The target is a TIGR02444 family protein from Aliivibrio.

Target sequence: MLPSSNIPLNEHQLASITQEAFWCFSLSHYKKDGVKQAALALQDTYFGNVNLALLLIWLNSLNLSFSVSDLPLLEAALHKSDTLLHSYRKLRKQIKSTQDQTLYQEALRFELQIEKQQQSDLITALIRIPLVIKTDNNQISLLTHYCRSLQADALLPALESNQHNNTE

Starting nanobody binder, numbered sequentially rather than by an antibody scheme: QWQLVESGGGLVQAGGSLRLSCTASGFTVSTYEMGWYRQTAGNEREWVAFITSGGSTDYADSVKGRFTISRDNAKNTVYLQMNSLKPEDTAVYYCAAIGLAGRIISWGQGTPVTVSS

Predicted complex (target, then binder):
Amino acid sequence: MLPSSNIPLNEHQLASITQEAFWCFSLSHYKKDGVKQAALALQDTYFGNVNLALLLIWLNSLNLSFSVSDLPLLEAALHKSDTLLHSYRKLRKQIKSTQDQTLYQEALRFELQIEKQQQSDLITALIRIPLVIKTDNNQISLLTHYCRSLQADALLPALESNQHNNTE
Amino acid sequence: QWQLVESGGGLVQAGGSLRLSCTASGFTVSTYEMGWYRQTAGNEREWVAFITSGGSTDYADSVKGRFTISRDNAKNTVYLQMNSLKPEDTAVYYCAAIGLAGRIISWGQGTPVTVSS
């Protein structure tokens, strides 16, 4: 089913959809109150992917969307790396318990590379999906759809921090 | 082993300027997200600014327009230019290599800055 408002992005909007811009947004968004805690809960309690959630938040901040029926394409783009990252986080936590700070720093560096690869994979998948400019403010957000699929609705206010009312 | 060494802190009059430096060893600053944080006694460290590997920057609202983060890749060094300093900028300033989800990969030792009225 095609979206009811299919307004294509212009060349400048499309050029702004890059891994660098996404990463920069992600770092800035994590500085907002409650976002780090909500992201950790999404990951550890609800087994969601924080990079996917950040992508959906970022698109909403740009007034962009896509058909919810395409959300599984983004999830598929993360499948292999998500499995590896999940296992790697267990290893990194074991390394932390050894109190070897040099090894722990290296473990964190490697985890960062996996996180950046996930964002790159998401961008690669996203540019193949028809992006549209949102024209209906009553439309349920993609982040809401994602969180509902994980029964993680309670995290929405914190994850979205300042998108709807600009509170600090 | 990764190390970050800050320098350039000191005592300065309100309205004055300081430039902090952070020199890295054990890794290349241009391939990581680097940031500045600050801490007053009895408080958690507060984020001040970051620069991404791609060169994008962002700042805390309290310093926007007054502080500038930059880097010199040849010197493996990140800078924080602090202008129009205020007494509330008084803190120990830390350089950090930043991961996603607020996780810090490496901290510097800190350099104290005191802004007198």

All structures and outcomes here are computed predictions, and none has been tested by experiment.

Imagine the starting binder with valine in place of Glu33, isoleucine in place of Gly99 and valine in place of Ala101. How would its affinity compare?

Its predicted affinity is far lower. Glu33, in CDR1, forms a salt bridge with target Lys116, hydrogen-bonds to target Trp23 and rests against that ring and Leu27. In CDR3, Gly99 grazes target Leu27 and Leu112, and Ala101 meets target Tyr30. The variant has no reliable placement on the target. Losing the charge is a plausible cause, but the three effects cannot be separated.

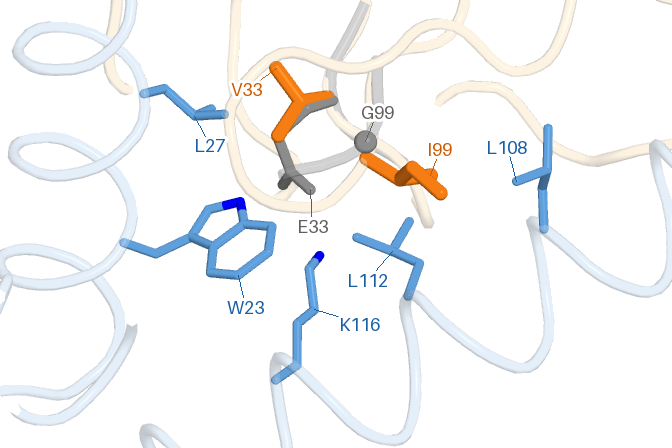
Valine in place of Glu33 and isoleucine in place of Gly99, with old side chains gray, new ones orange, and target Trp23, Leu27, Leu112 and Lys116 blue. These views use one predicted model apiece and draw its polar contacts as dashes; a bond that most other predictions lack is treated as absent in the text.

What does tryptophan in place of binder Glu33 do to the strength of the complex?

It is predicted to weaken it greatly, leaving no dependable binding arrangement. Although tryptophan might seem a good neighbor for target Trp23 and Leu27, it cannot form the salt bridge to Lys116, and its bulk may add to the cost.

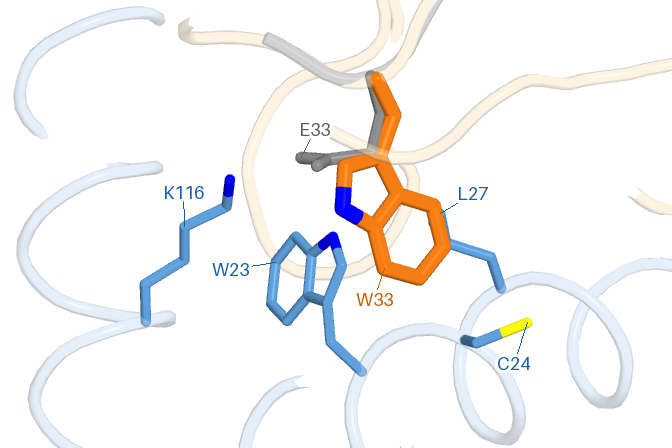
Tryptophan in place of Glu33, near target Trp23, Cys24, Leu27 and Lys116.

Which direction does binding move when the binder has leucine in place of Glu33, asparagine in place of Gly54 and valine in place of Ile104?

Predicted binding moves sharply downward, and the docking becomes uncertain. Gly54 only brushes target Glu20, as Ile104 does target Leu108. Suspicion therefore falls on losing the acid at 33 again, though the other substitutions may contribute.

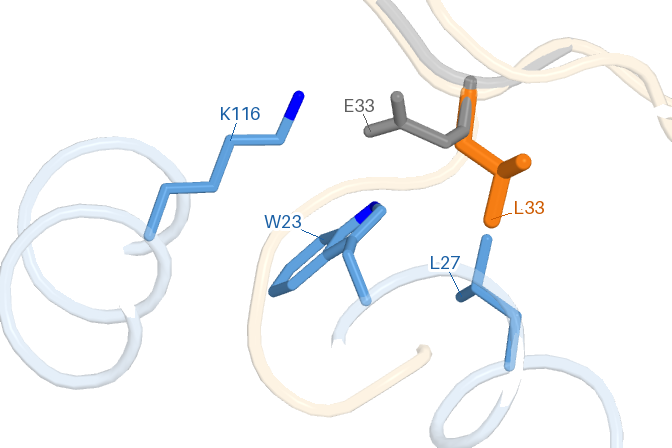
Leucine in place of Glu33, near target Trp23, Leu27 and Lys116.

Suppose a variant differs from the running best, still the starting binder, only by leucine in place of Ala101. How would its affinity compare?

Its predicted affinity is roughly unchanged. Leucine keeps alanine's contact with target Tyr30 and also reaches target Leu40. There appears to be room for a larger side chain, but the added contact brings no clear benefit, and the substitution is not kept.

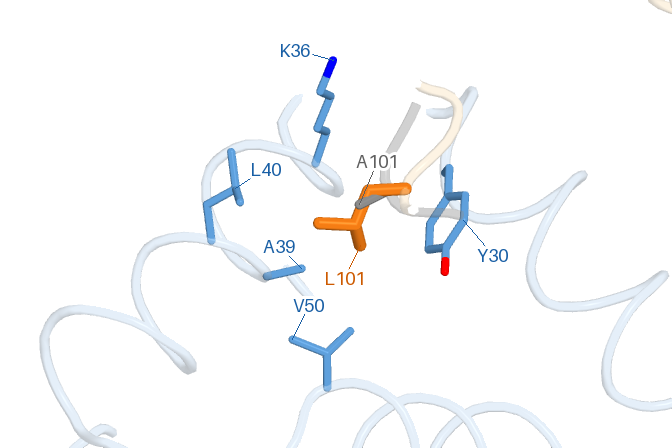
Leucine in place of Ala101, near target Tyr30, Lys36, Leu40 and Val50.

What does leucine in place of binder Ile105 do to the strength of the complex?

The modelled complex is much weaker. Ile105, in CDR3, lies just within reach of target Gln105, Leu108, Arg109 and Leu112, whereas the leucine variant cannot be placed reliably. Such light contacts do not explain so large a loss from a conservative change.

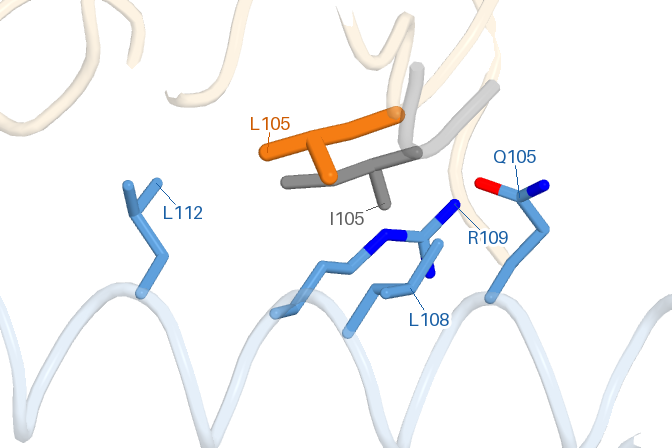
Leucine in place of Ile105, near target Gln105, Leu108, Arg109 and Leu112.

Which way does binding move with threonine in place of binder Ile105?

It moves steeply downward in the prediction, again without a settled complex. Threonine keeps isoleucine's branching near the backbone but is smaller and more polar, so branching alone seems insufficient beside this target helix.

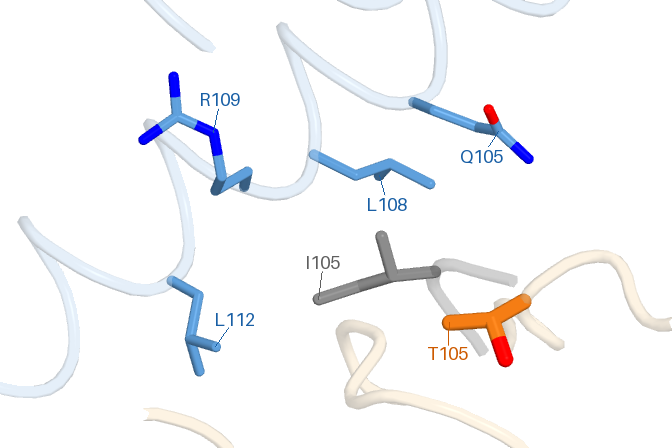
Threonine in place of Ile105, near target Gln105, Leu108, Arg109 and Leu112.

Picture the running best with only aspartate in place of Glu33. How would its affinity compare?

Its predicted affinity is higher, and this variant becomes the running best. Aspartate preserves the salt bridge to target Lys116, the hydrogen bond to Trp23 and the packing against Trp23 and Leu27. Since the partners are unchanged, they do not explain the gain. Perhaps the shorter side chain holds the same charge in place with less flexibility to give up.

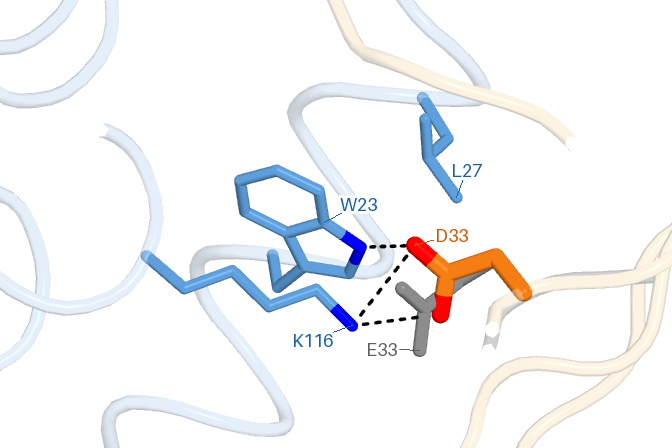
Aspartate in place of Glu33, near target Trp23, Leu27 and Lys116.

With Asp33 now in the binder, what do valine in place of Phe50, valine in place of Leu100 and tyrosine in place of Ile105 do to the complex?

They are predicted to weaken it severely, with no trustworthy fit remaining. Phe50, in CDR2, covers target Cys24, Leu27 and Ser28, Leu100 lies against target Trp23 and Tyr30, and Ile105 has a backbone hydrogen bond with target Gln105. The smaller valines may strip away hydrophobic packing, but position 105 has already proved sensitive on its own.

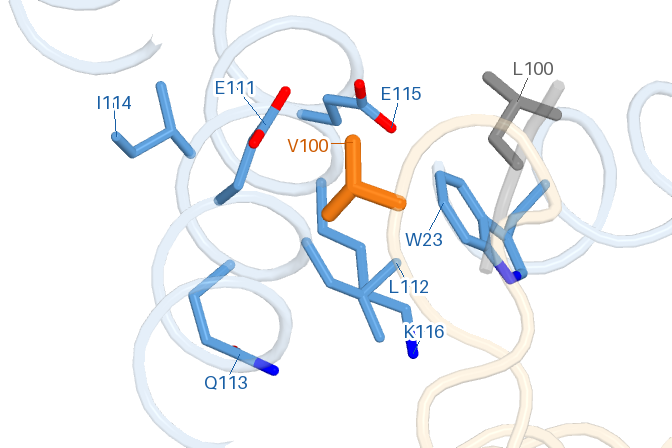
Valine in place of Leu100, near target Trp23, Glu111, Leu112 and Glu115.

Where does binding go with tyrosine in place of binder Ser56?

Computed binding goes far downward. Ser56, in CDR2, hydrogen-bonds to target Glu20 and sits against target Cys24. With tyrosine the binder finds no convincing position, which suggests that a large, rigid ring fits poorly against this stretch of helix.

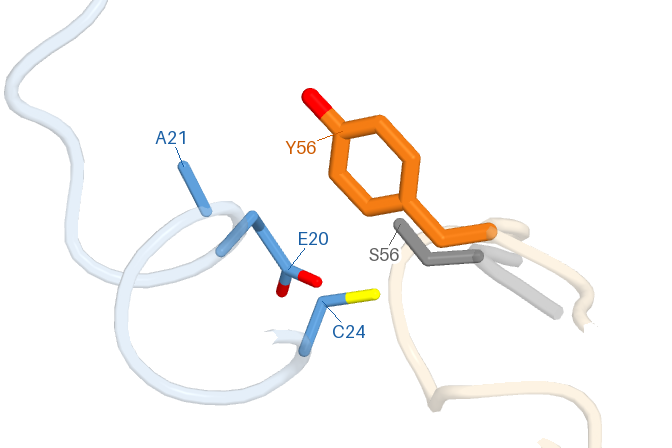
Tyrosine in place of Ser56, near target Glu20, Ala21 and Cys24.

Imagine the running best with methionine in place of Gly55, aspartate in place of Gly99 and serine in place of Arg103. How would its affinity compare?

Its expected affinity is far lower, and its placement is unresolved. Gly55 skims target Glu20, Gly99 skims target Leu27 and Leu112, and Arg103 sits near the like charge of target Arg92. Serine should ease that repulsion, but putting an acid beside two leucines, or losing two flexible glycines, may cost more. No single cause is isolated.

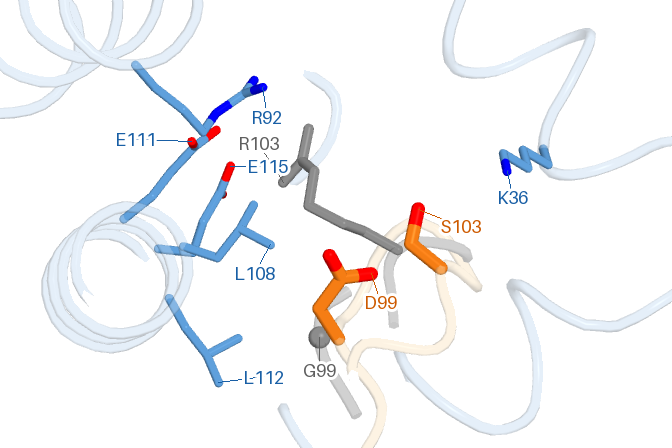
Serine in place of Arg103 and aspartate in place of Gly99, near target Arg92, Leu108, Glu111 and Leu112.

What does leucine in place of binder Asp33 do to the strength of the complex?

It greatly weakens the predicted complex, which loses its defined arrangement. Leucine resembles aspartate in shape but can neither pair with target Lys116 nor accept a hydrogen bond from target Trp23. Taken with the other variants at 33, this points to the carboxylate as the feature that matters.

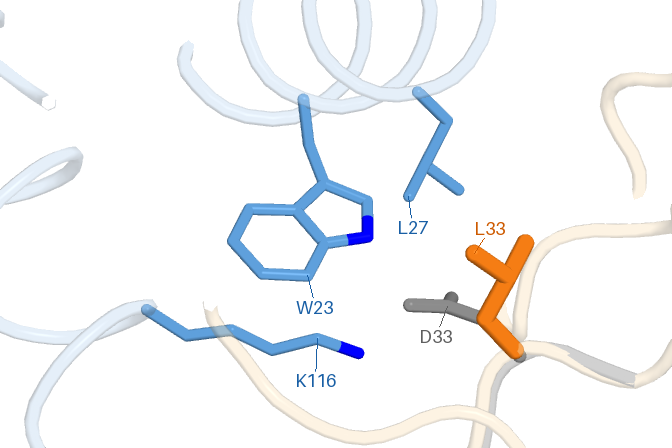
Leucine in place of Asp33, near target Trp23, Leu27 and Lys116.

Which direction does binding move with histidine in place of binder Thr52?

It is predicted to fall a long way. Thr52, in CDR2, hydrogen-bonds to target Glu20 and nestles against target Cys24. The histidine variant has no reliable docking, possibly because its ring needs more space than this site offers.

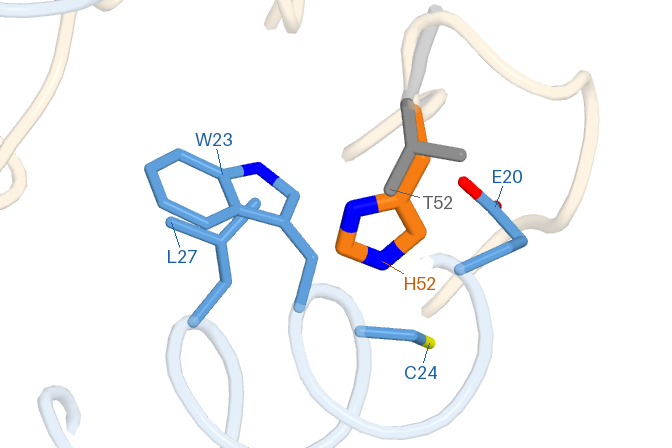
Histidine in place of Thr52, near target Glu20, Trp23, Cys24 and Leu27.

Consider the running best with leucine in place of Thr31, glutamate in place of Asp33 and phenylalanine in place of Ala101. How would its affinity compare?

Its predicted affinity is lower. Neither residue at 31 makes lasting contact with the target, and glutamate keeps aspartate's partners. Phenylalanine retains target Tyr30 and adds Lys36, Leu40 and Val50. Undoing the earlier gain at 33 could account for the decline, so the ring's own effect remains unknown.

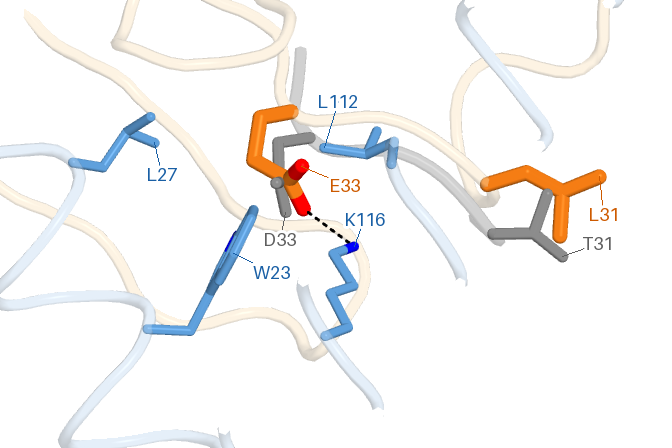
Glutamate in place of Asp33 and leucine in place of Thr31, with target Trp23, Leu27, Leu112 and Lys116.

What happens to the strength of the complex when the binder has arginine in place of Tyr32, aspartate in place of Gly55 and tyrosine in place of Asp58?

Its computed strength drops greatly, and no clear binding mode emerges. Tyr32 hydrogen-bonds to target Arg109 and leans on it and Leu112, Gly55 lies near target Glu20, and Asp58 hydrogen-bonds to target Ser28. The new arginine and aspartate would each face a like charge, while tyrosine could disrupt the bond to Ser28. Any of these may contribute.

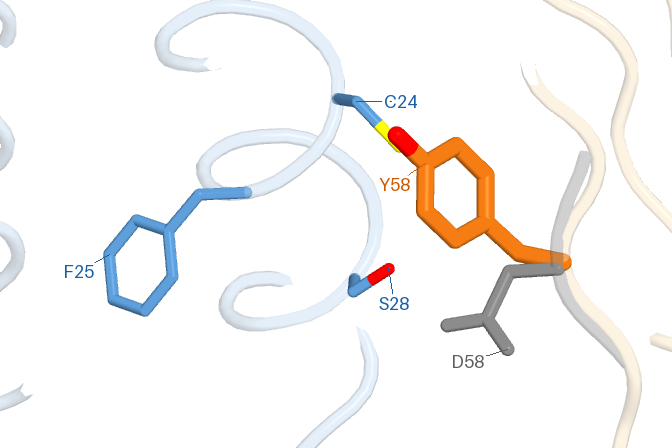
Tyrosine in place of Asp58, near target Cys24, Phe25 and Ser28.

Which way does binding move when the binder has leucine in place of Ser56, leucine in place of Ala101 and glutamate in place of Ile105?

Predicted binding moves upward, and all three substitutions join Asp33 in the running best. Leu56 trades serine's hydrogen bonding for packing against target Glu20, Ala21 and Cys24. Leu101 adds target Leu40 to Tyr30. Glu105 loses the backbone hydrogen bond with target Gln105 and only grazes that residue and Leu108. Elsewhere, binder Leu100 gains contact with target Leu112, binder Thr52 loses its hydrogen bond to target Glu20, and binder Arg103 is no longer close to target Arg92.

Better packing and less repulsion may outweigh the lost hydrogen bonds. Leu101 alone made little difference earlier, which suggests that the gain involves the other substitutions or the combination.

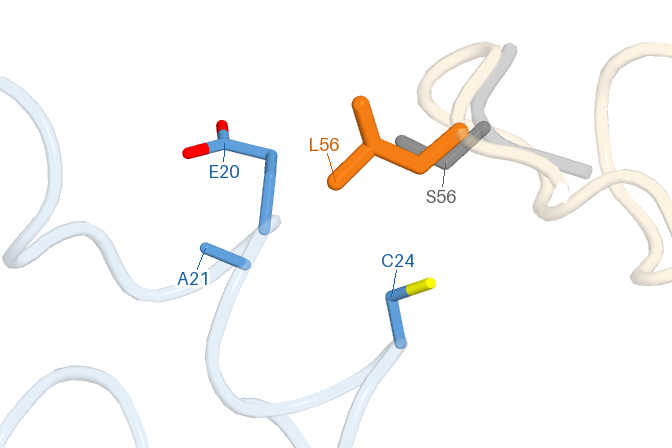
Leucine in place of Ser56, near target Glu20, Ala21 and Cys24.

Imagine this new running best with aspartate in place of Tyr32, valine in place of Thr52 and valine in place of Leu56. How would its affinity compare?

Its predicted affinity is far lower. Asp32 replaces tyrosine's packing against target Arg109 with a salt bridge, and binder Trp2 gains contact with that arginine. Val52 keeps threonine's contacts with target Trp23 and Cys24, while Val56 no longer reaches target Ala21. Reduced packing may matter, though these modest changes do not readily explain the size of the loss. A new salt bridge is no guarantee of improvement.

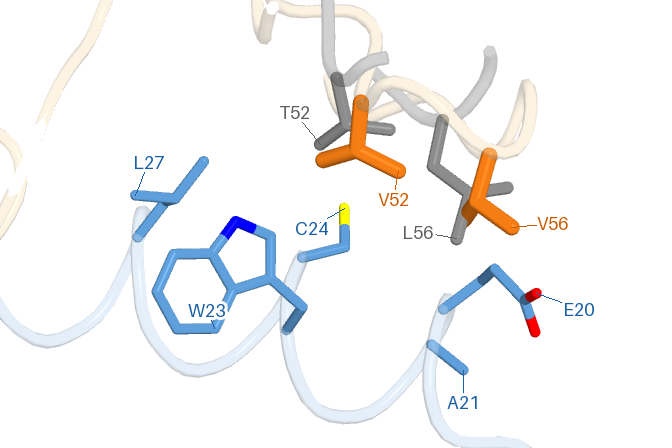
Valine in place of both Leu56 and Thr52, near target Glu20, Ala21, Trp23 and Cys24.

What does tryptophan in place of binder Leu101 do to the strength of the complex?

It is predicted to strengthen it greatly, and the variant becomes the running best. Where leucine touches target Tyr30 and Leu40, tryptophan lies against Trp23, Tyr30, Asn51, Leu54 and Glu115. The binder also shifts, bringing its Trp2 and Glu105 against target Arg109 and its Arg103 against target Leu108. The broad indole seems to fill a site between helices that leucine and phenylalanine, both leaning toward target Leu40, do not. The shift may supply part of the gain.

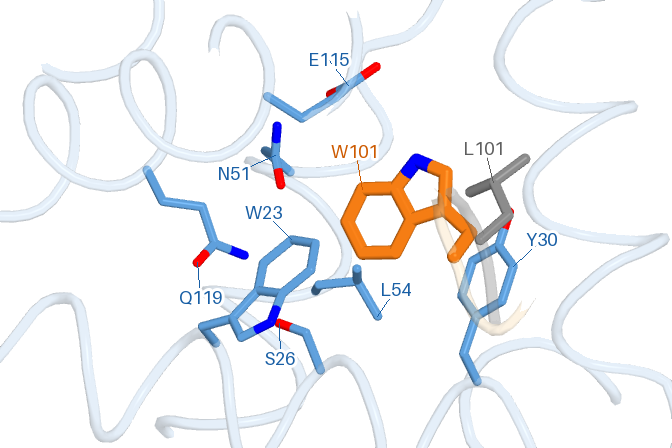
Tryptophan in place of Leu101, near target Trp23, Tyr30, Asn51, Leu54 and Glu115.

Which direction does binding move with leucine in place of binder Asp58?

Modelled binding moves sharply downward, and the binder's position becomes uncertain. Asp58, in CDR2, hydrogen-bonds to target Ser28, which leucine's side chain cannot do. This polar contact appears important even with Trp101 present, in keeping with the earlier variant that carried tyrosine at 58.

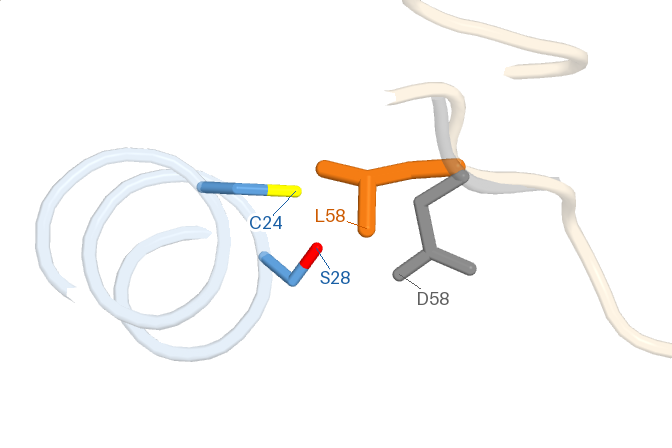
Leucine in place of Asp58, near target Cys24 and Ser28.

The best design overall carries aspartate in place of Glu33, leucine in place of Ser56, tryptophan in place of Ala101 and glutamate in place of Ile105. It is predicted to bind far better than the starting nanobody, with a confidently modelled interface.

Its sequence: QWQLVESGGGLVQAGGSLRLSCTASGFTVSTYDMGWYRQTAGNEREWVAFITSGGLTDYADSVKGRFTISRDNAKNTVYLQMNSLKPEDTAVYYCAAIGLWGRIESWGQGTPVTVSS

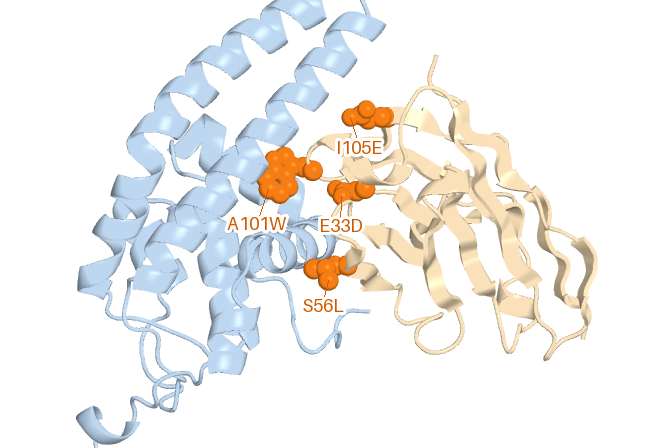
The whole final complex, with the target pale blue, the binder pale orange and the side chains that differ from the start as orange spheres.

Against this target, the predictions most clearly favor an acid at binder position 33, preferably aspartate, to engage target Lys116 and Trp23, and tryptophan at 101 to lie among target Trp23, Tyr30, Asn51, Leu54 and Glu115. Along the target helix from Glu20 to Ser28, they favor binder Asp58 for its hydrogen bond and a compact Thr52. Binder Phe50 and Leu56 supply hydrophobic cover there, though their support comes only from combined substitutions.

Around this core, binder Tyr37 and Trp47 hold target Lys31, binder Ser53 hydrogen-bonds to target Lys116, and binder Leu100 and Arg103 rest on the target helix bearing Leu108 and Leu112. Binder Trp2 and Glu105 meet target Arg109, the glutamate forming a salt bridge in the final design.

The predictions argue against hydrophobic replacements for the binder's acids at 33 and 58, histidine at 52, tyrosine at 56, and leucine or threonine at 105. Replacing binder Tyr32, Gly55 or Gly99 also calls for caution, although those changes fare badly in combinations and are never tested alone.